# An antibody interface on a CENP-V/GFA domain

The surface this antibody covers belongs to a CENP-V/GFA domain-containing protein from leotiomyceta. It spans strands, loops and short helices, mixing charged side chains with hydrophobic patches and exposed backbone.

Target: MVDLTRRGICMCQGVVYEVEGKPEKTMACYCKHCKLNAGGAFQIVASFNKEQVKVVSGENLIGTWTLKDTTTGNDKHKRFCTRCGCTLWTVPMMFGGDKFMVRTSLLENGLEDYKPEGEIFTAGRPAYIEAIRGI

Starting antibody Fv: VH: QVQLVQSGAEVKKPGASVKVSCKAFGYTFTTNAIHWVRQAPGQGLEWVGWIDPDNGKTKYAQKFQGRVTMTRDTSISTAYMELSRLRSDDTAVYYCALLSSYGDHSGLDVWGQGTMVTVSS VL: DIQMTQSPSSVSASVGDRVTIACRASQDTFYMLNWYQQRPGKAPQLLIYADKNLYSGVPSRFSGSGSGTDFTLTINSLQPEDFATYYCQQSLSDSWTFGGGTKLEIK

In silico complex, binder last:
């Protein structure tokens, strides 16, 4: 777990990126958008500063879809692989574009090495899903 | 355009029950949890619990476990909070509220007007 | 449950003053710290969400700062309409909690 650099890949492996250092927070998110993105009950994300995330190859495959927020005006930019559709991270503009919410499942051994430290939007947890142990 | 409209003031005796309604307008009722927050006269805000209108799942603050029941009627877009075995310290304004853009922000941005519940002997 | 501690419980100030209000959480709130303004006789209104983001329509004289467990609401150049009670609140856990409130009174 003590590597200073961790590789991430999309499903088709066309996009390769790296994260450096530790994330600020790692969390499981049960909001509606995260469930839609994951196709599951929640999404595990790690918040990295943008300077900690570097695209190694496949930049030309990265698309952006922008979720507009008519309530707050703070958009969220979804970065995804245009070849396989895999979501890489989101960039919520409420942090000024400075934090990337990186999906840990795409990082090498990421689910083990970046365990969630908390759960957010837990009103969205389905009744058949237990809270994550030990947090 | 999103709006929550609550039932009128109630006066109750100790030991009775009260049921407050919260009718939702301007959005799809089942998409957002309805929260209940109370405020005794001259006191701070106190979270009571929430209900997910889609499936009826609830969460209550520990203080209210066993005395509060939250329900909803999706056919009329209305949530309810019932508090039983009332005591004088349950005298408060009871608000319903919601997070209108779930996942986009983290706070309760739409509030009902409040329902005064007075418990007096 | 996450305990929320506000200080001070009240403050007297004049129009034009700068006021700060502190909020401490018993544990990390993971970006889920909110602030509300409540004028007398009115329902609370969302002021700041996600630690420091101004809600729609909130004047720029309001600002939030801090992260993790320690948070501050700052009001620059107080206006007459700012005399109200302010609450912090966490929306992280299954059981939401408010701070005890800070009443801002005209001097």
């Amino acid at each position: 777990m003590v590597d200073l650099t961790r590789r991430g890949i999309c499903m088709c492996q066309g996009v390769v990126y790296e994260v450096e250092g530790k994330p600020e927070k790692t969390m499981a998110c049960y909001c509606k958008h995260c469930k839609l993105n994951a196709g599951g009950a929640f999404q595990i994300v790690a918040s990295f500063n943008k300077e900690q995330v570097k695209v190694v190859s496949g930049e030309n495959l990265i698309g952006t879809w922008t979720l507009k927020d008519t309530t707050t005006g703070n958009d969220k930019h979804k970065r995804f692989c245009t070849r396989c559709g895999c979501t890489l991270w989101t960039v919520p503009m409420m942090f000024g574009g400075d934090k990337f919410m990186v999906r840990t499942s795409l990082l090498e051994n990421g689910l083990e090495d970046y365990k969630p430290e908390g759960e957010i939007f837990t009103a969205g947890r389905p009744a058949y899903i237990e809270a994550i142990r030990g947090i | 355009q999103v709006q929550l409209v609550q039932s009128g003031a109630e006066v109750k005796k100790p030991g009775a029950s009260v049921k407050v309604s919260c009718k939702a307008f301007g959005y799809t009722f089942t998409t957002n949890a309805i929260h209940w927050v109370r405020q005794a006269p001259g006191q701070g805000l106190e979270w009571v619990g929430w209900i997910d209108p889609d499936n009826g799942k609830t969460k209550y603050a520990q203080k209210f476990q066993g005395r509060v029941t939250m329900t909803r009627d999706t056919s009329i877009s209305t949530a309810y909070m019932e508090l039983s075995r009332l005591r004088s310290d349950d005298t408060a304004v009871y608000y319903c509220a919601l997070l209108s853009s779930y996942g986009d922000h983290s706070g309760l941005d739409v509030w009902g007007q409040g329902t005064m519940v007075t418990v007096s002997s | 449950d996450i305990q929320m501690t506000q200080s001070p419980s009240s403050v007297s100030a004049s129009v034009g003053d700068r006021v700060t209000i502190a909020c401490r959480a018993s544990q990390d709130t993971f970006y889920m710290l909110n602030w509300y303004q409540q004028r007398p006789g009115k329902a609370p209104q969302l002021l700041i969400y996600a630690d420091k983001n101004l809600y729609s329509g909130v004047p720029s004289r309001f600002s939030g700062s801090g992260s993790g467990t320690d948070f501050t609401l700052t009001i620059n150049s107080l206006q007459p309409e700012d005399f109200a009670t302010y609450y912090c609140q966490q929306s992280l856990s299954d059981s939401w909690t408010f701070g005890g409130g800070t009443k801002l009174e005209i001097k």

Every structure and every effect on binding described here is computed rather than measured. H: and L: mark the antibody's heavy and light chains, and residues without a prefix belong to the target. Numbering runs sequentially along each chain. Each variant is made from, and compared with, the best design so far, called the incumbent.

## CDR-H3 and the neighbouring light-chain loops

In CDR-H3, H: serine 101 to aspartate performs on a par with the starting design in silico and is not kept. The serine only grazes Asp69 and Thr71. Aspartate brings a negative charge near Asp69, but any repulsion seems to cost little.

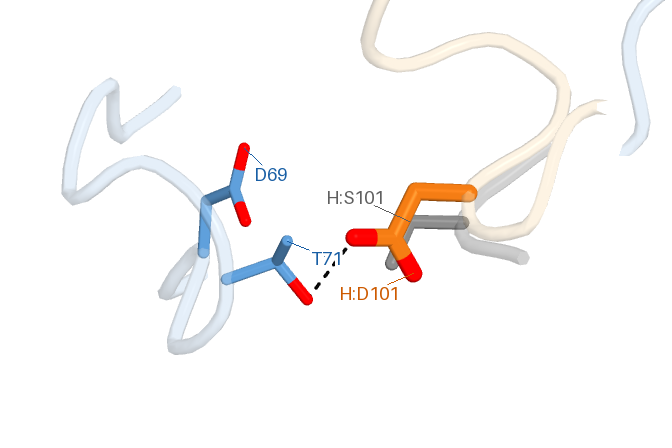
H: serine 101 to aspartate beside Asp69 and Thr71, with the old side chain gray, the new one orange and target residues blue. In every panel, a dashed line is a polar contact in that particular model; the text counts only contacts that most of the models share.

Pairing H: histidine 105 to asparagine with L: methionine 32 to leucine also ties in silico, so the incumbent stays. The smaller H:Asn105 only brushes Thr72, against which the histidine rested. In CDR-L1, leucine preserves methionine's hydrophobic contacts with Ile120 and Phe121.

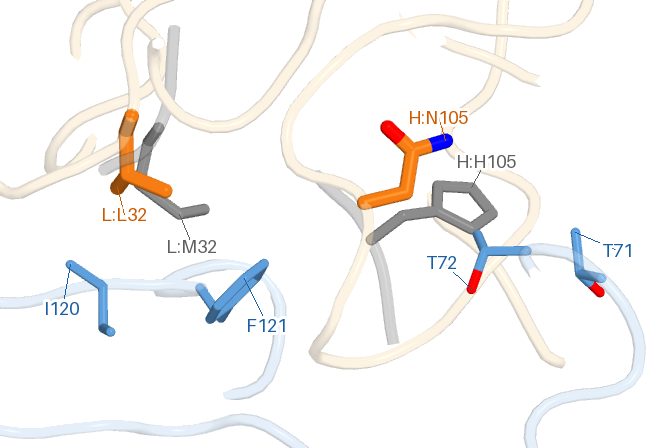
H: histidine 105 to asparagine and L: methionine 32 to leucine, with Thr71, Thr72, Ile120 and Phe121.

H: aspartate 104 to glutamate, together with L: leucine 92 to isoleucine, makes no appreciable computed difference, and neither is retained. The longer acid keeps the salt bridge to Lys76. In CDR-L3, isoleucine sits more closely against Glu119 and Ile120 than leucine does, without evident benefit.

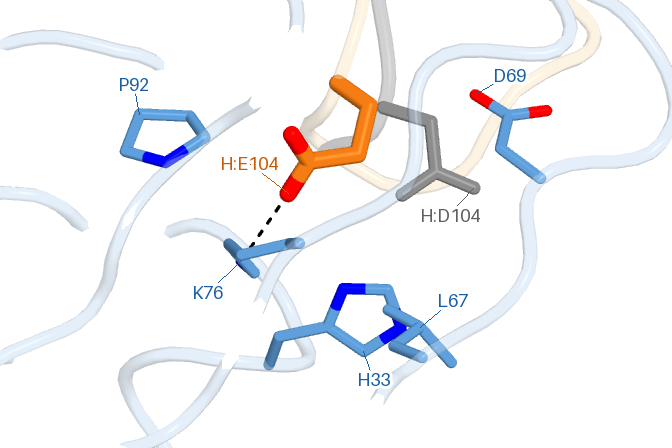
H: aspartate 104 to glutamate near Asp69 and Lys76.

A variant with H: serine 106 to tryptophan and L: tyrosine 55 to serine matches the incumbent in silico and is set aside. The large indole covers Met94 and Phe121, while the shortened CDR-L2 side chain lets go of Thr71. L:Met32 also loses Ile120 and L:Ala50 loses Met94, so gains and losses may cancel.

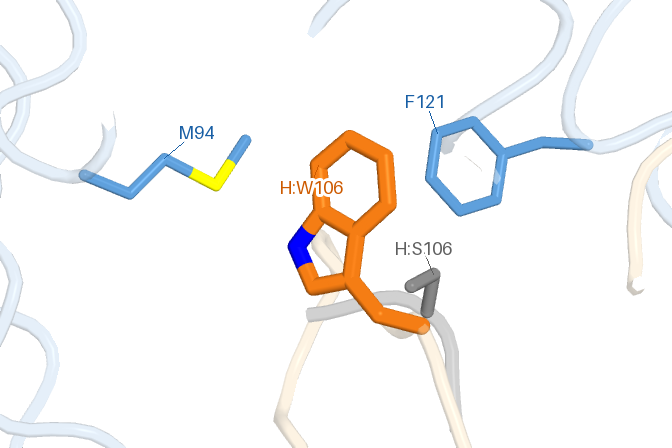
H: serine 106 to tryptophan beside Met94 and Phe121.

Combining L: methionine 32 to glutamate with L: aspartate 94 to histidine underperforms by a wide margin in silico. In the incumbent, L:Met32 lies against Ile120 and Phe121, while L:Asp94 in CDR-L3 hydrogen-bonds to Thr122 and forms a salt bridge with Arg125. The variant cannot be placed reliably on the target, so its contacts are unknown. A charge facing a hydrophobic patch, the missing acid, or both could be responsible.

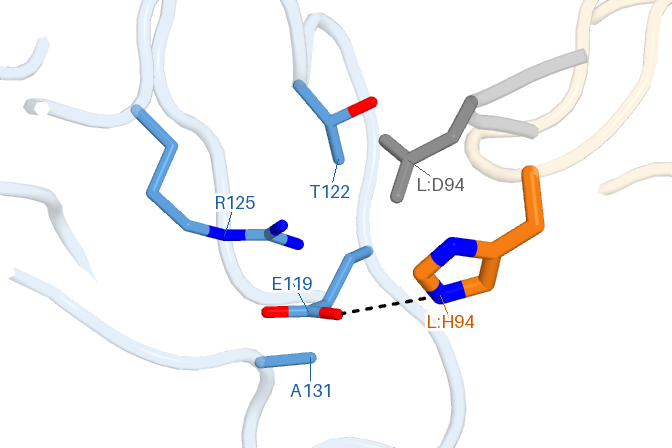
L: aspartate 94 to histidine, with Glu119, Thr122 and Arg125.

Back in CDR-H3, H: tyrosine 102 to phenylalanine comes out level in silico, and tyrosine stays. Removing the hydroxyl ends the hydrogen bonds to the backbone of Phe121 and Gly124. The ring remains on Lys32 but trades Cys31 and Phe121 for His33 and Leu36. New hydrogen bonds from L:Ser93 to Glu119 and Thr122 may compensate.

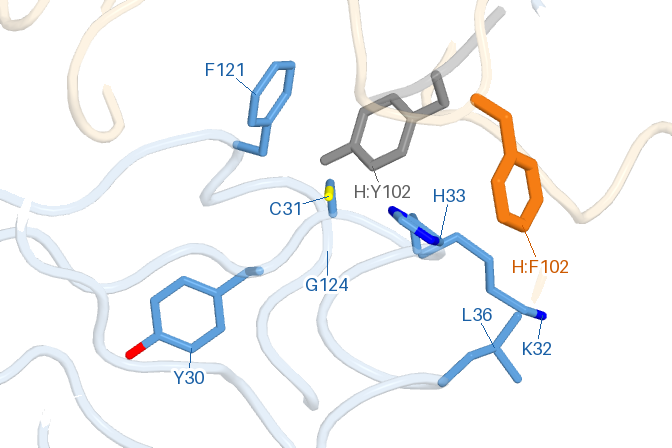
H: tyrosine 102 to phenylalanine among Cys31, Lys32, His33, Leu36, Phe121 and Gly124.

## CDR-L1 and CDR-L3 between Glu24 and Glu119

L: tyrosine 31 to histidine plus L: leucine 92 to methionine underperforms the incumbent in silico. The CDR-L1 tyrosine lies across the target's strands, hydrogen-bonding to Glu24 and Ser47. Histidine keeps Glu24 and Phe95 but loses Lys25, Met27 and Ser47. Although L:Met92 now reaches Met27, the L:Asp94 salt bridge disappears too, so the cost cannot be assigned to one site.

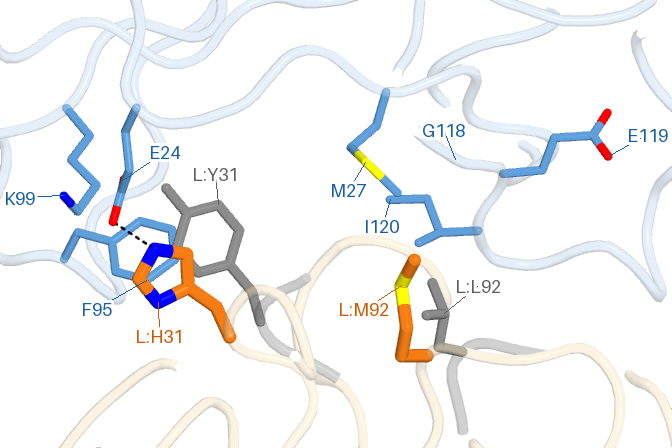
L: tyrosine 31 to histidine and L: leucine 92 to methionine, with Glu24, Met27, Phe95 and Glu119.

On its own, L: leucine 92 to glutamine outperforms the incumbent in silico and is carried forward. Leucine only skims Glu119, Ile120 and Thr122, whereas glutamine hydrogen-bonds to the backbone of Glu119. This stretch of loop appears to reward a polar partner, which neither isoleucine nor methionine can supply.

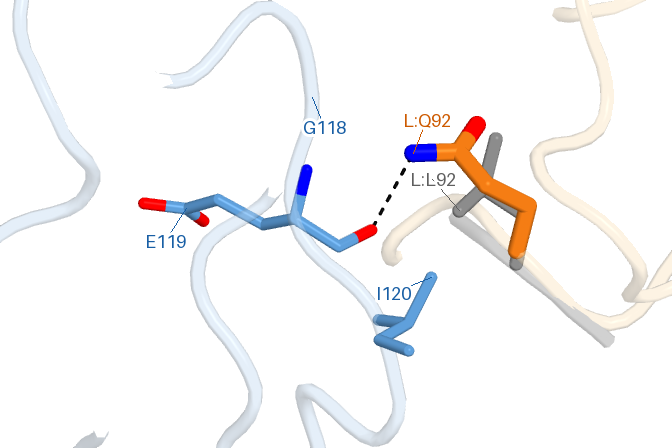
L: leucine 92 to glutamine beside Gly118, Glu119 and Ile120.

With L: phenylalanine 30 to threonine and L: tyrosine 31 to tryptophan, the design underperforms the new incumbent in silico. L:Thr30 exchanges packing against Lys25, Glu117 and Gly118 for a backbone hydrogen bond to Lys25. Tryptophan packs broadly and still bonds to Glu24, but not to Ser47. L:Gln92 also switches from Glu119 to Lys25, suggesting that changes in CDR-L1 can unsettle the adjacent loop.

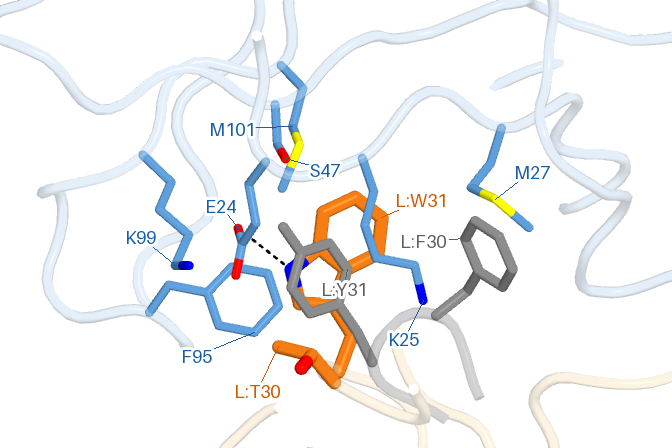
L: phenylalanine 30 to threonine and L: tyrosine 31 to tryptophan, with Glu24, Lys25, Met27 and Ser47.

## Around Arg125 and Asp69

In CDR-H2, H: lysine 57 to glutamate leaves computed performance about the same and is not adopted. A hydrogen bond to the Arg125 backbone gives way to contact with Ala127, and H:Ser101 settles against Thr71. Tolerance of a charge reversal suggests that a positive charge is dispensable here.

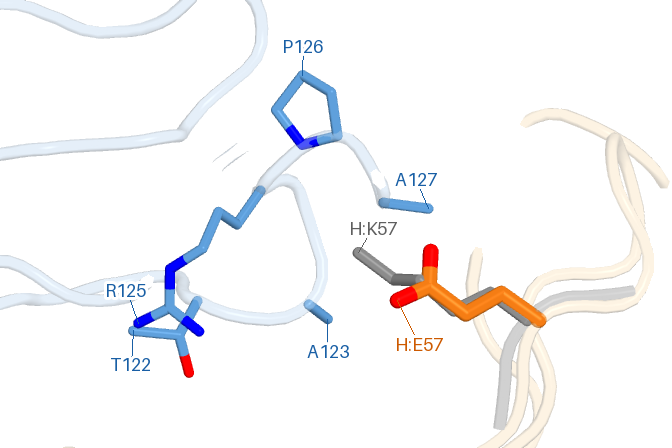
H: lysine 57 to glutamate near Arg125, Pro126 and Ala127.

H: glycine 103 to tyrosine neither outperforms nor underperforms in silico, so glycine remains. It makes only glancing contact with Cys31, Lys76 and Phe121, while the tyrosine reaches His33 and Leu67. There seems to be room for a ring in this part of CDR-H3, but little reward for adding one.

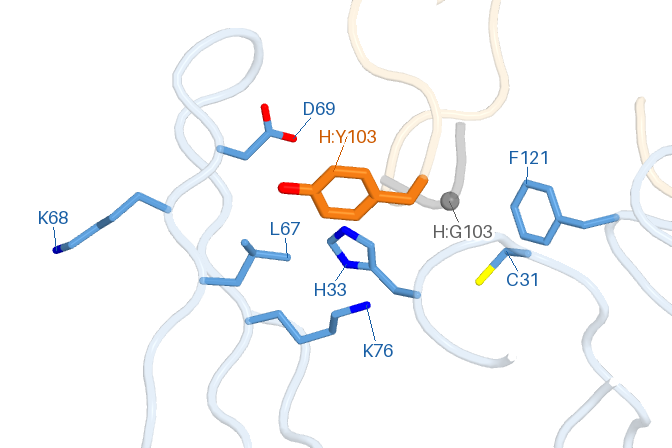
H: glycine 103 to tyrosine, with His33, Leu67 and Lys76.

The pair H: aspartate 104 to serine and L: aspartate 94 to tyrosine underperforms in silico. Serine replaces a like-charge approach to Asp69 with a hydrogen bond, which looks favorable. Tyrosine hydrogen-bonds to Glu119 and Arg125 and adds packing, but gives up the Thr122 hydrogen bond and the Arg125 salt bridge. That lost charge pairing is a plausible cause, though neither substitution is tested alone.

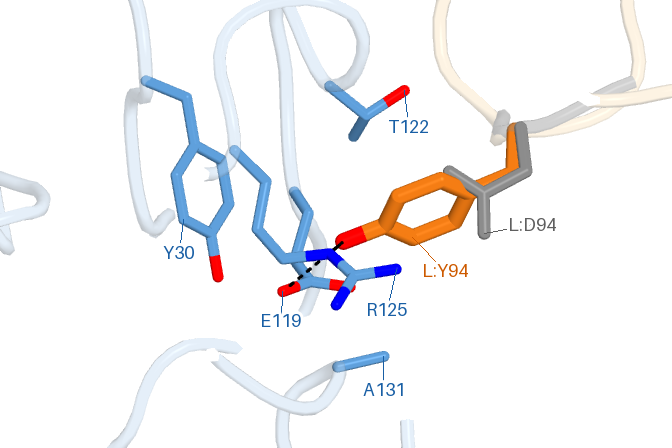
L: aspartate 94 to tyrosine among Glu119, Thr122, Arg125 and Ala131.

## The Phe95 patch and the segment around Ala123

Changing L: tyrosine 31 to phenylalanine gives a variant that underperforms in silico. The ring keeps all its packing partners, including Met27 and Phe95, but the hydrogen bonds to Glu24 and Ser47 vanish. This isolates the value of the hydroxyl. Histidine and tryptophan also lack the Ser47 bond, which may therefore matter especially.

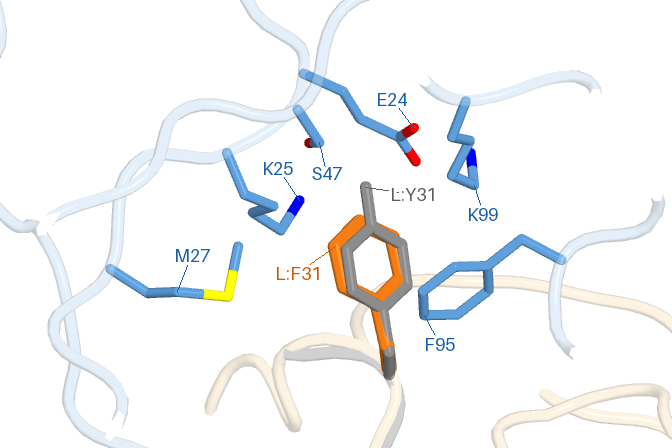
L: tyrosine 31 to phenylalanine, with Glu24, Met27, Ser47 and Phe95.

Together, H: lysine 57 to arginine and L: asparagine 53 to valine outperform the incumbent in silico, and both are carried forward. Arginine preserves the bond to the Arg125 backbone. In CDR-L2, valine gives up a hydrogen bond to the Met94 backbone but nestles against both Met94 and Phe95, and L:Ala50 now meets Phe95 as well. A better hydrophobic match could explain the gain, although arginine's share cannot be separated.

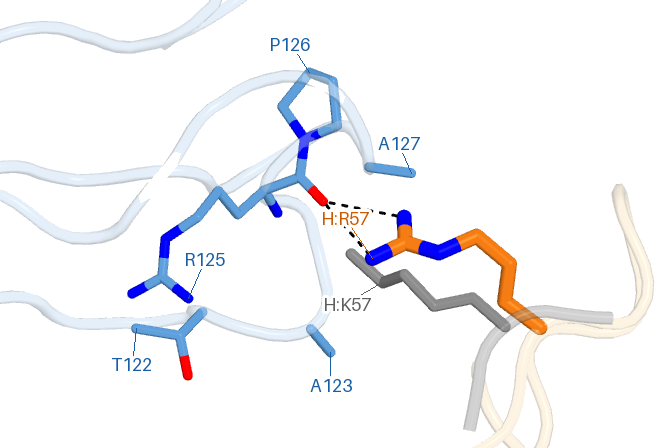
H: lysine 57 to arginine near Ala123, Arg125 and Ala127.

L: valine 53 to proline with L: aspartate 94 to arginine greatly underperforms this incumbent in silico. Proline retains Met94 but loses Phe95. Arginine removes the bonds to Thr122 and Arg125 and sets a positive charge beside the latter. Repulsion is a likely contributor, and proline's restricted backbone may add to the cost.

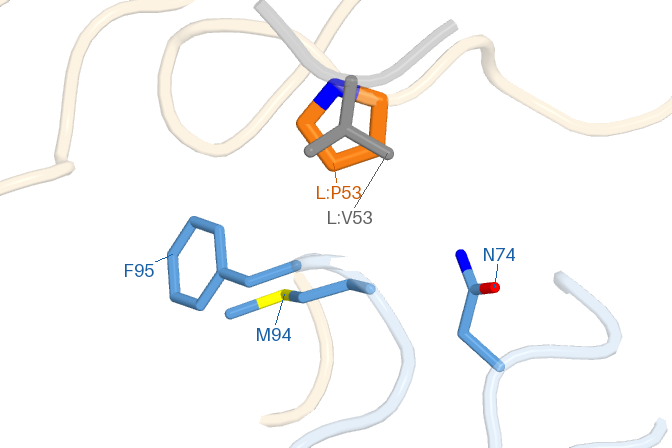
L: valine 53 to proline beside Asn74, Met94 and Phe95.

## CDR-H1 and CDR-L1

H: alanine 33 to tyrosine draws even with the incumbent in silico and is left out. Alanine has no stable contact with the target, whereas tyrosine leans on Ala123 and hydrogen-bonds to its backbone. H:Arg57 and H:Tyr102 also gain bonds to the target backbone. These contacts do not explain the lack of improvement.

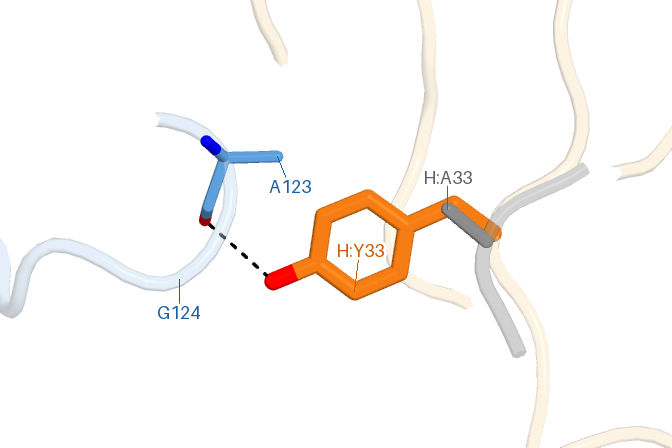
H: alanine 33 to tyrosine next to Ala123 and Gly124.

A variant carrying H: asparagine 32 to aspartate and L: phenylalanine 30 to leucine outperforms the incumbent in silico and replaces it. The CDR-H1 residue makes no lasting target contact in either form. Leucine keeps Lys25, Glu117 and Gly118 and adds Ile120, while L:Asp28 comes near the like-charged Glu117. The branched side chain may fit better than a flat ring, but an indirect effect of H:Asp32 remains possible.

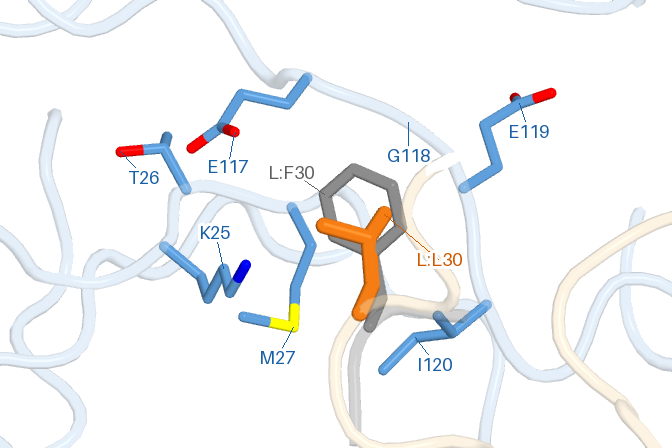
L: phenylalanine 30 to leucine, with Lys25, Glu117, Gly118 and Ile120.

## The interface as a whole

The best design overall carries H:Asp32, H:Arg57, L:Leu30, L:Val53 and L:Gln92. It far outperforms the start in silico, and its interface is predicted with confidence.

Final design: VH: QVQLVQSGAEVKKPGASVKVSCKAFGYTFTTDAIHWVRQAPGQGLEWVGWIDPDNGRTKYAQKFQGRVTMTRDTSISTAYMELSRLRSDDTAVYYCALLSSYGDHSGLDVWGQGTMVTVSS VL: DIQMTQSPSSVSASVGDRVTIACRASQDTLYMLNWYQQRPGKAPQLLIYADKVLYSGVPSRFSGSGSGTDFTLTINSLQPEDFATYYCQQSQSDSWTFGGGTKLEIK

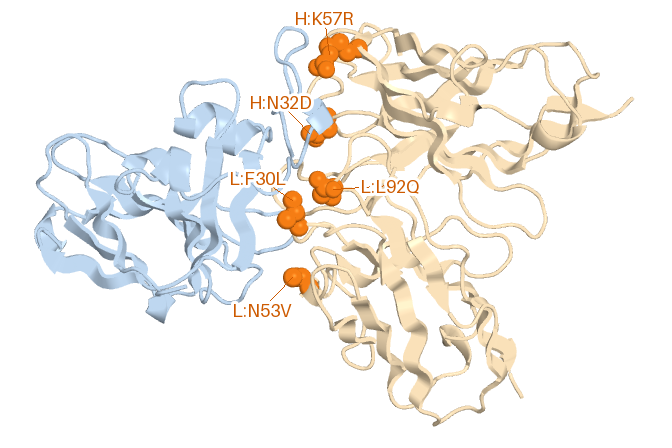
The whole final complex, with the target pale blue, the binder pale orange and side chains that differ from the start as orange spheres.

The predictions favor well-placed polar groups on the light chain: tyrosine at L:31 for Glu24 and Ser47, glutamine at L:92 for the Glu119 backbone, and aspartate at L:94 for Thr122 and Arg125. Around these, they favor modest hydrophobic side chains, with leucine at L:30, methionine or leucine at L:32, and valine at L:53. Of these positions, only L:31 and L:92 are tested by single substitutions.

The heavy chain contributes H:Trp50 on Ala123, H:Arg57 on the Arg125 backbone, H:Tyr102 on Phe121 and H:Asp104 opposite Lys76. It appears more tolerant where varied, and extra aromatic bulk there brings no predicted gain. The changes to avoid, by these predictions, are removing the L:Tyr31 hydroxyl and, on the evidence of paired substitutions, placing a charge against Ile120 and Phe121 or replacing the acid that faces Arg125, especially with a positive side chain.